Researcher: The target is YtxJ, a bacillithiol system redox-active protein from Acidobacteriota: MRITDVESFEELASRSQDAPVVVFKHSTTCPISAAAYEEMSRFDGEVALVEVQRALSLSKAIERKTGVPHESPQVLVLRKGKVVWDASHWKVKADAVQQAVKNADDSGPGQ

The starting binder is a nanobody: DVQLVESGGGLVQPGGSLRLSCAASGRTFELDGMGWFRQAPGKEREFIGAIAFSFDHTYYALSEYGRFTISRDNSKNTLYLQMNSLRPEDTAVYYCAATARVLKRKAKYYKYWGQGTLVTVSS

A model of the two together, with the target as the first chain:
């Protein structure tokens, strides 16, 4: 699902009360973002997509609300309204995201 | 809604080439990408590769990248699969698929499917 506004991000943060939510920020003009997109295509799970070049105000709002410095590409794992894990650039790896989601489930209130 | 129509399948000798086409129509502005799958008799549906509409990049089937090339004609909403140096094990029904989500290697993430086009590679 592609998101473009702060309200959509706030809905995802709310959903993270029940289960981990994955947000993927990328730029369509950067080769590092293309490699990260390929990694995210291997991740087994839903991904909320932010196209940074089309949602600059959203990217700034995410940084402000989460305290995580903006990067592109960047993956955020949300749980209980907070970013519990993030990775940027070449550190965006499918297996790392999979493990982060598993860890966020295990650290939750008993699932 | 989106409709997908594959064409270009048929009988080809080993070593031959075919180009498959997939024409997308309807609400195609909602799509994030298109891809190709195939299903050989008695086998599970296999991911070949896909193109994300946000990038000029392609995912390839793990084993067949060098012989298969995926391309897109943006002006016609058409996806192509160029298959070269065909082998009998390439015999399958080839499916076009589309999604409004981040591209995935699993069929369950693709909402729209064509009816398939049969490719037979035989002497």
């Amino acid at each position: 699902m592609r998101i473009t506004d702060v309200e959509s991000f706030e809905e995802l943060a709310s959903r993270s009360q029940d289960a981990p939510v994955v947000v993927f920020k990328h730029s369509t003009t950067c080769p590092i973002s293309a490699a990260a997109y390929e990694e995210m295509s291997r991740f087994d799970g839903e991904v909320a997509l932010v196209e940074v070049q089309r949602a600059l105000s959203l990217s700034k709002a995410i940084e402000r609300k989460t305290g995580v410095p903006h990067e592109s590409p960047q993956v955020l794992v949300l749980r209980k309204g907070k970013v519990v894990w993030d990775a940027s650039h070449w550190k965006v790896k499918a297996d790392a995201v999979q493990q982060a989601v598993k860890n966020a489930d295990d650290s939750g209130p008993g699932q | 809604d989106v409709q997908l129509v594959e064409s270009g399948g048929g009988l080809v000798q080993p070593g031959g080439s075919l180009r498959l086409s997939c024409a997308a129509s309807g609400r195609t502005f909602e799509l994030d990408g298109m891809g190709w799958f195939r299903q050989a008799p008695g086998k599970e549906r296999e991911f070949i590769g896909a193109i994300a509409f946000s990038f000029d990049h392609t995912y390839y089937a793990l084993s067949e990248y060098g012989r298969f090339t995926i391309s897109r004609d943006n002006s016609k909403n058409t996806l192509y699969l160029q298959m070269n140096s065909l082998r009998p094990e390439d015999t399958a029904v080839y499916y076009c698929a589309a999604t409004a989500r981040v591209l995935k290697r699993k069929a369950k993430y693709y909402k729209y499917w064509g009816q398939g086009t049969l490719v037979t590679v035989s002497s």

Where do they meet?

Modeller: The site spans a target helix carrying Y37, the loop around D44, neighbouring strands and R2 near the N-terminus. The binder's CDR2 and CDR3 loops both lie against target Y37, CDR3 extends to the acidic loop, and CDR1 reaches R2. Numbering is sequential along each chain and follows no antibody scheme. All structures and binding effects here are computed predictions, not measurements.

Researcher: The starting design is our reference. Its R101 forms a salt bridge with target E46, L103 touches target Y37, and R105 lies near target R42. In what direction, if any, would R101Q/L103V/R105S move binding?

Modeller: Predicted binding stays about level, so the reference stands. Q101 hydrogen-bonds to the backbone of target V47, V103 keeps only its backbone bond to Y37, and S105 has no stable partner. Relief of repulsion between the arginines may offset the lost salt bridge.

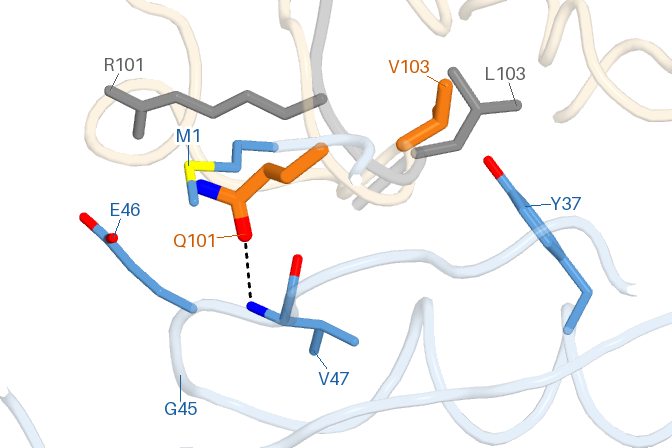
R101Q and L103V near target Y37, E46 and V47, with old side chains gray, new ones orange and target residues blue. Each close-up shows one of several predicted models, with close polar atoms joined by dashes; the text follows the consensus of the predictions, so the two can differ.

Researcher: Binder A52 touches target Y37, F55 covers target H26, T28, S33, A34 and Y37, and R101 pairs with target E46. If A52V/F55Y/R101K were made, would binding suffer?

Modeller: No, it is predicted to hold steady, and the reference stays. V52 and K101 keep their partners, while Y55 adds target S27 and a hydrogen bond to the S33 backbone. These conservative substitutions probably do much the same jobs.

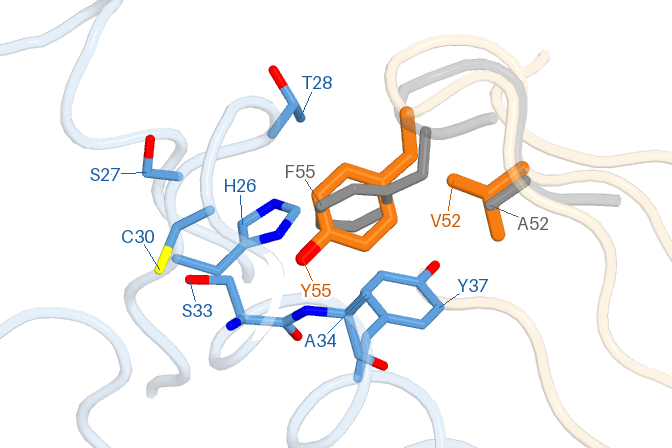
F55Y and A52V beside target H26, S27, S33 and Y37.

Researcher: Binder D32 pairs with target R2 and hydrogen-bonds to Y37, while R101 and R105 meet target E46 and R42. How would D32S/R101G/R105Y change engagement?

Modeller: It strengthens predicted engagement, and this candidate becomes the reference. The new residues only graze the target, but binder F29, E30 and A100 gain backbone hydrogen bonds to target R2. Smaller residues at 32 and 101 may let the loops settle closer, though no single substitution can take the credit.

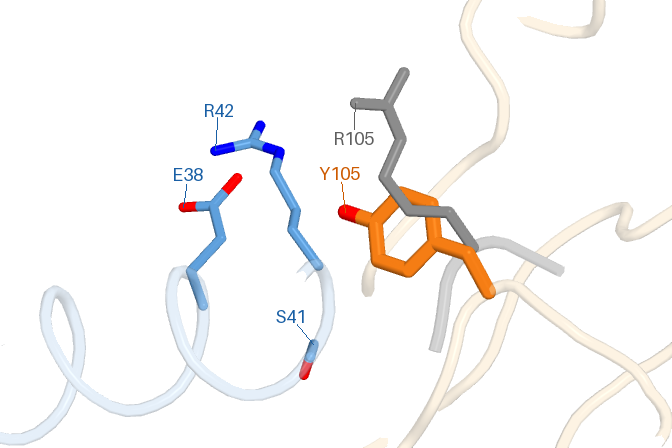
R105Y beside target E38, S41 and R42.

Researcher: Binder F29 and A100 now hold target R2, and F55 rests on target H26, T28 and Y37. Does binding rise after F29P/F55N/A100Q?

Modeller: No, predicted binding falls sharply, with no reliable complex to inspect. Proline may distort CDR1, and asparagine gives up a broad hydrophobic surface in CDR2.

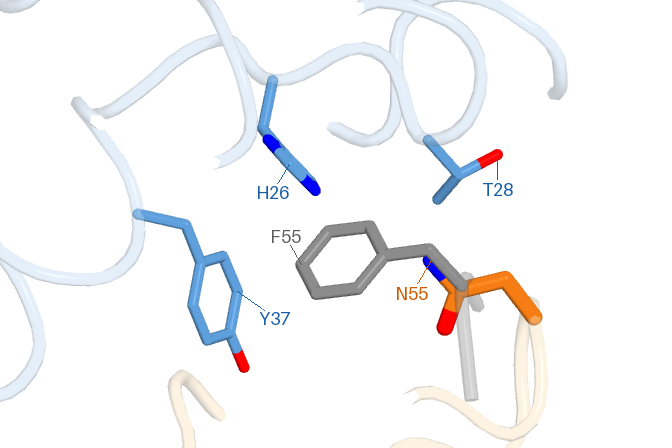
F55N beside target H26, T28 and Y37.

Researcher: Binder Y59 lies on target Y37 and E38, V102 sits among target Y37, M40, V47 and L49, and K106 pairs with target D44. Is Y59D/V102Y/K106E neutral for binding?

Modeller: No, it is predicted to be highly detrimental, and the binder's placement becomes uncertain. Tyrosine may overfill the hydrophobic pocket, while both new carboxylates would face acidic target residues.

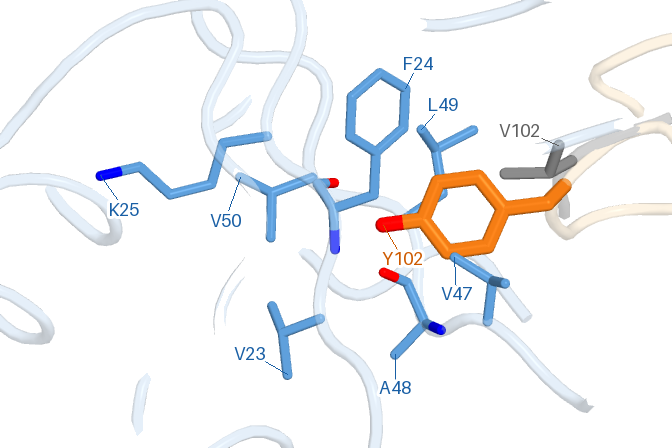
V102Y laid onto the reference's pose, near target F24, V47 and L49.

Researcher: Binder Y109 hydrogen-bonds to target D44 and the G45 backbone, and leans against G45 and E46. Is Y109H deleterious?

Modeller: Yes, modelled binding is weaker, so tyrosine stays. H109 still bonds to target D44 and touches G45, but loses the backbone bond and the E46 contact. The shorter side chain probably cannot span as much of the loop.

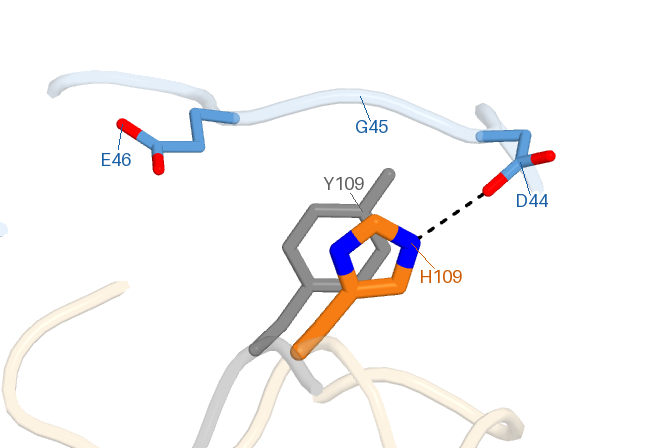
Y109H beside target D44, G45 and E46.

Researcher: Binder L103 rests on target Y37, and its backbone bonds to Y37 and S41. Which way, if any, would L103E move binding?

Modeller: Steeply downward in the prediction, with no dependable binding arrangement. A likely cost is stripping water from a carboxylate beside an aromatic ring, on an already acidic surface.

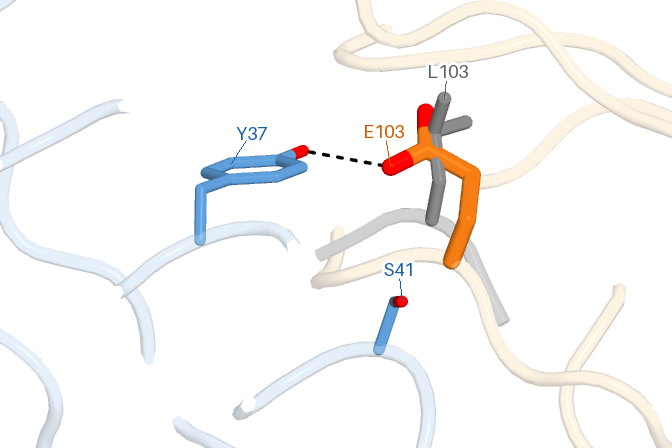
L103E beside target Y37 and S41.

Researcher: Binder F55 contacts target H26, T28 and Y37, and V102 occupies the hydrophobic pocket. Would binding suffer with F55I/V102L?

Modeller: No, computed binding actually improves, making this the reference. I55 touches target T28, A34 and Y37, while L102 reaches target F24 in place of L49. Binder Y59 and Y105 gain bonds to the target backbone, though F29 loses its bond to R2. The two aliphatic side chains may seat the loops better along the helix.

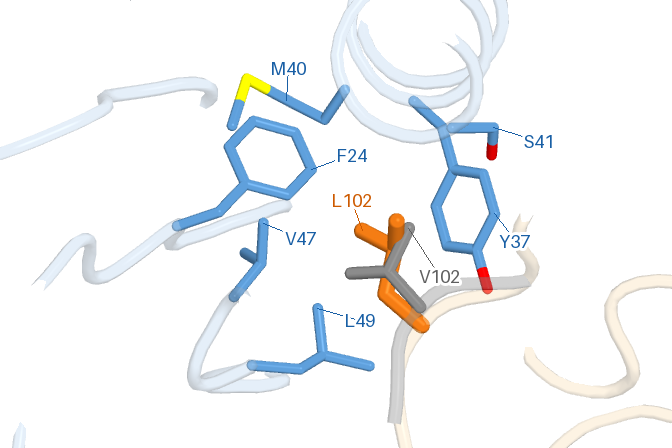
V102L among target F24, Y37, M40, V47 and L49.

Researcher: Binder L102 touches target F24, Y37, M40 and V47, L103 meets target Y37 and S41, and Y105 now contacts target E38, S41 and R42. What would L102V/L103G/Y105R do to engagement?

Modeller: It strengthens modelled engagement, and all three carry forward into the reference. V102 regains target L49, and G103 keeps the backbone bond to Y37. R105 forms a salt bridge with target E38 and bonds to S41, despite the nearby positive R42. Since 102 and 105 return to their starting residues, glycine's flexibility may be helping them fit, but its effect is not isolated.

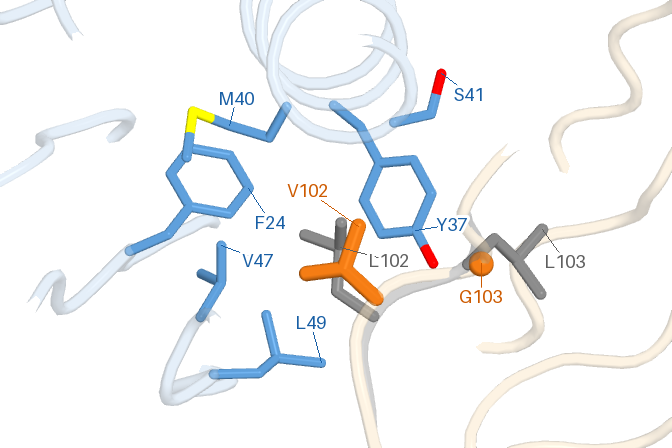
L102V and L103G near target Y37, M40, S41 and L49.

Researcher: Binder E30 bonds to target R2 through its backbone. Determine whether binding rises after E30D.

Modeller: No, predicted binding stays essentially flat, and E30 remains. D30 makes the same backbone bond and keeps the charge, so the shortening probably matters little.

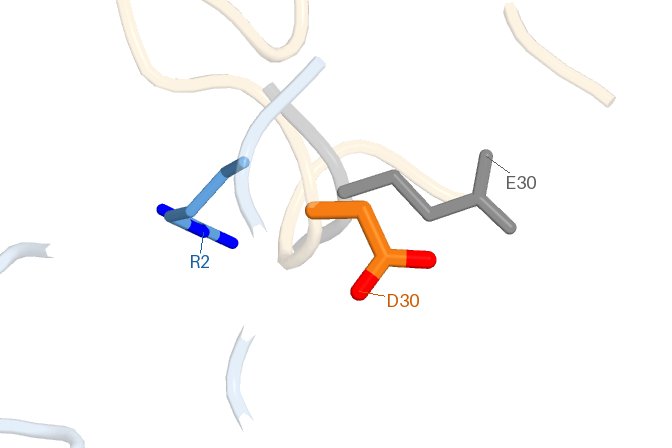
E30D beside target R2.

Researcher: Binder A52 touches target Y37, S54 bonds to target H26 and touches E51, and A100 pairs backbones with target R2. Is A52F/S54I/A100W a neutral change?

Modeller: No, expected binding is far worse, and no convincing complex emerges. Three small interface residues become bulky, which suggests crowding, and position 54 loses its hydroxyl.

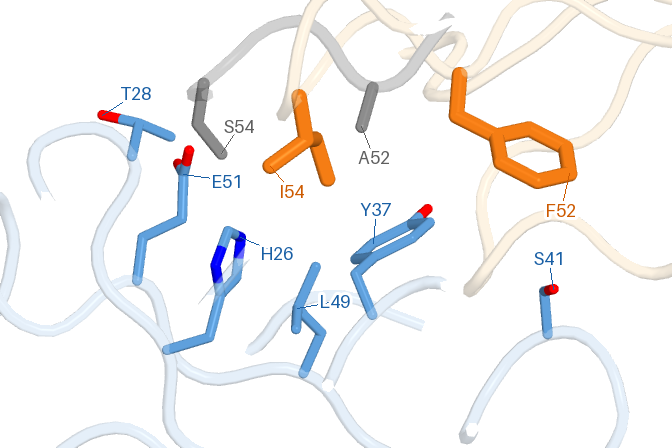
S54I and A52F near target H26, Y37 and E51.

Researcher: Binder H57 touches target A34 and hydrogen-bonds to E38, while G103 bonds to target Y37. Is H57K/G103V deleterious to binding?

Modeller: Yes, the prediction is worse. K57 only brushes target E38. V103 keeps the backbone bond and adds packing against Y37, but binder S54 and I55 lose some of theirs. Either substitution might shift CDR2 out of its best position.

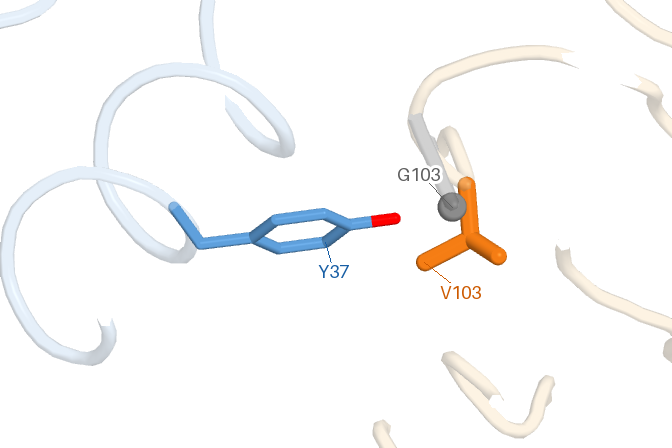
G103V beside target Y37.

Researcher: Binder S54 sits by target H26 and E51, and K104 hydrogen-bonds to the backbone of target M40, F43 and G45. In what direction, if any, would S54F/K104F move binding?

Modeller: Far downward by prediction, leaving no trustworthy pose. Lysine's ammonium group suits the carbonyls at the helix end, and phenylalanine cannot replace those bonds. A ring at 54 may also be too large.

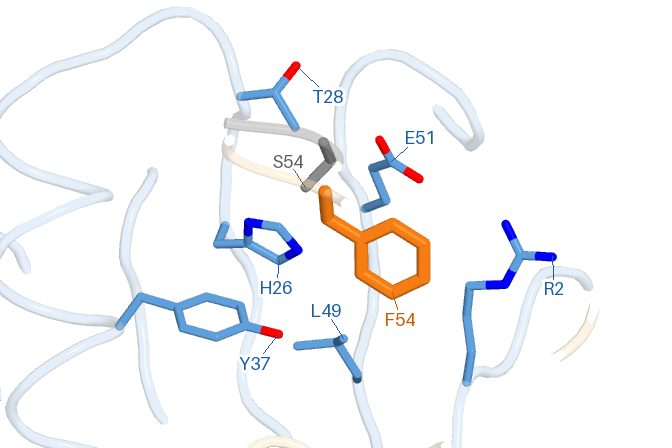
S54F near target H26, T28, Y37 and E51.

Researcher: Binder F29 bonds to target R2, S32 skims target R2, L49 and E51, and A52 touches target Y37. If F29S/S32D/A52I were made, would binding suffer?

Modeller: Yes, predicted binding suffers badly, and the new contacts cannot be assigned. Aspartate pairs with target R2 in the starting design, but may no longer fit now that the binder's backbone holds that residue. Isoleucine may also crowd Y37.

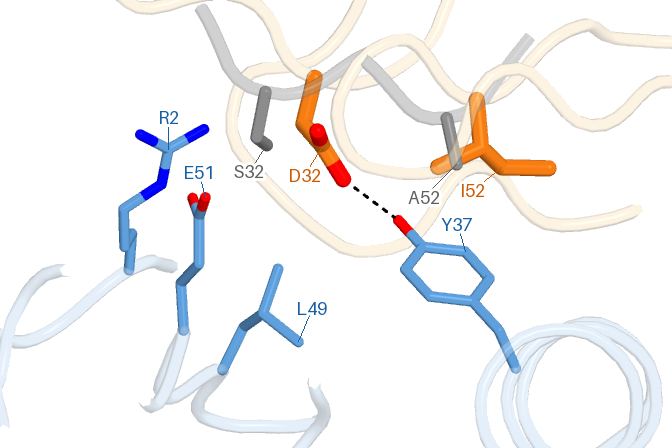
S32D and A52I near target R2, Y37, L49 and E51.

Researcher: Binder I55 lies against target H26, T28, A34 and Y37. How would I55L change engagement?

Modeller: It strengthens computed engagement, and this candidate becomes the reference. L55 trades target A34 for S33, and binder S54 gains a hydrogen bond to target E51. The two side chains are the same size, so branching farther from the backbone probably gives the better fit.

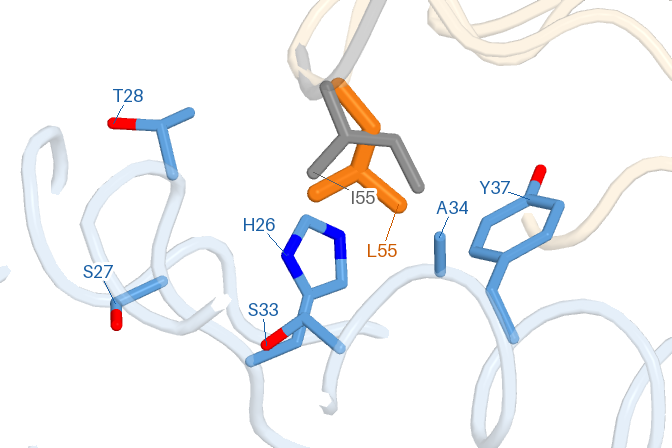
I55L among target H26, T28, S33, A34 and Y37.

Researcher: Binder A52 touches target Y37, S54 bonds to target H26 and E51, and Y59 covers target Y37, E38 and S41. Does binding rise after A52V/S54Y/Y59V?

Modeller: No, it is predicted to fall a long way, with no well-defined complex. V52 is tolerated in an earlier candidate, so crowding at 54 or losing the ring at 59 seems the likelier cause.

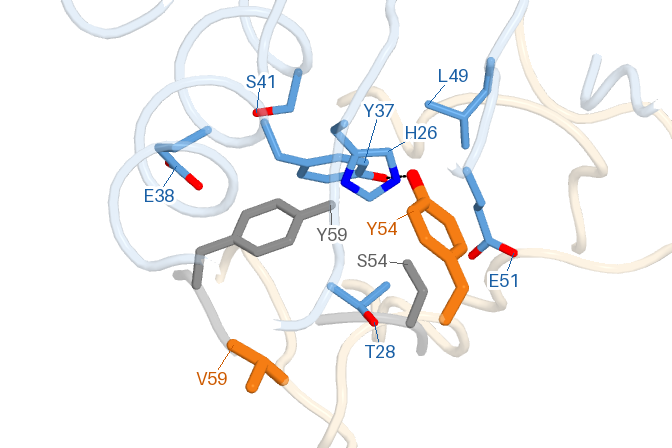
S54Y and Y59V near target H26, Y37, E38 and E51.

Researcher: Binder F29 bonds to target R2, V102 fills the pocket beside target M40, and K104 holds the carbonyls at the helix end. Is F29R/V102I/K104D neutral as far as binding goes?

Modeller: No, it is strongly detrimental in the prediction, and the binder cannot be placed reliably. Aspartate at 104 would offer negative charge to carbonyl oxygens that need a hydrogen-bond donor, a plausible cause, though the other substitutions may contribute.

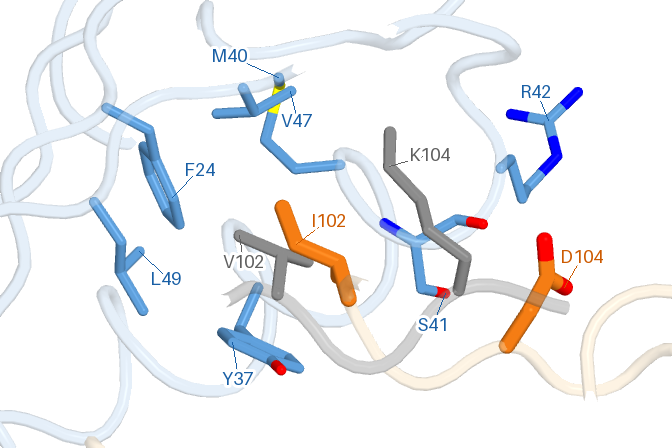
V102I and K104D near target Y37, M40, S41 and V47.

Researcher: Which candidate ranks best overall?

Modeller: The one produced by I55L, whose predicted binding is far better than the starting design's and whose interface is modelled with confidence. It carries D32S/F55L/R101G/L103G relative to the start: DVQLVESGGGLVQPGGSLRLSCAASGRTFELSGMGWFRQAPGKEREFIGAIAFSLDHTYYALSEYGRFTISRDNSKNTLYLQMNSLRPEDTAVYYCAATAGVGKRKAKYYKYWGQGTLVTVSS

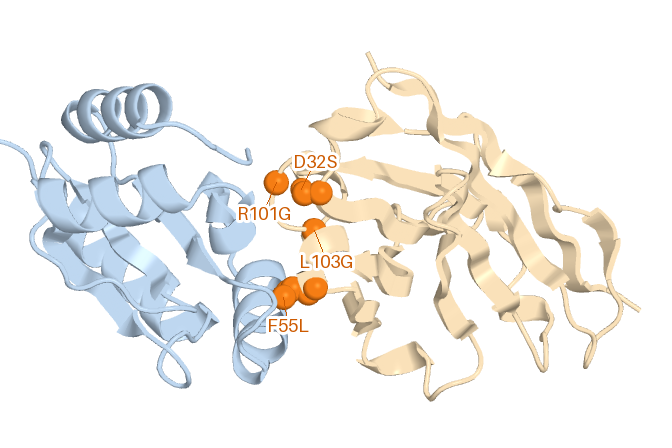
The whole final complex, with the target pale blue, the binder pale orange and side chains that differ from the start as orange spheres.

Researcher: What does this target want from a binder?

Modeller: The predictions favor hydrophobic packing around target Y37, supplied by a small residue at binder 52, leucine at 55, tyrosine at 59 and valine or leucine at 102. They also favor serine at 32 and glycine at 101 and 103, which may help the binder's backbone bond to target R2 and Y37, although that evidence comes from combined substitutions.

Polar groups surround this core. Binder S54 bonds to target H26 and E51, binder H57 and R105 meet target E38, and binder K104 caps the helix. Binder K106, K108 and Y109 hold target D44, with tyrosine preferred to histidine at 109.

The predictions argue against glutamate at binder 103. With less certainty about each individual cause, they also disfavor bulk at 54, an aromatic ring at 102, replacing K104, and placing acidic side chains opposite target E38 or D44.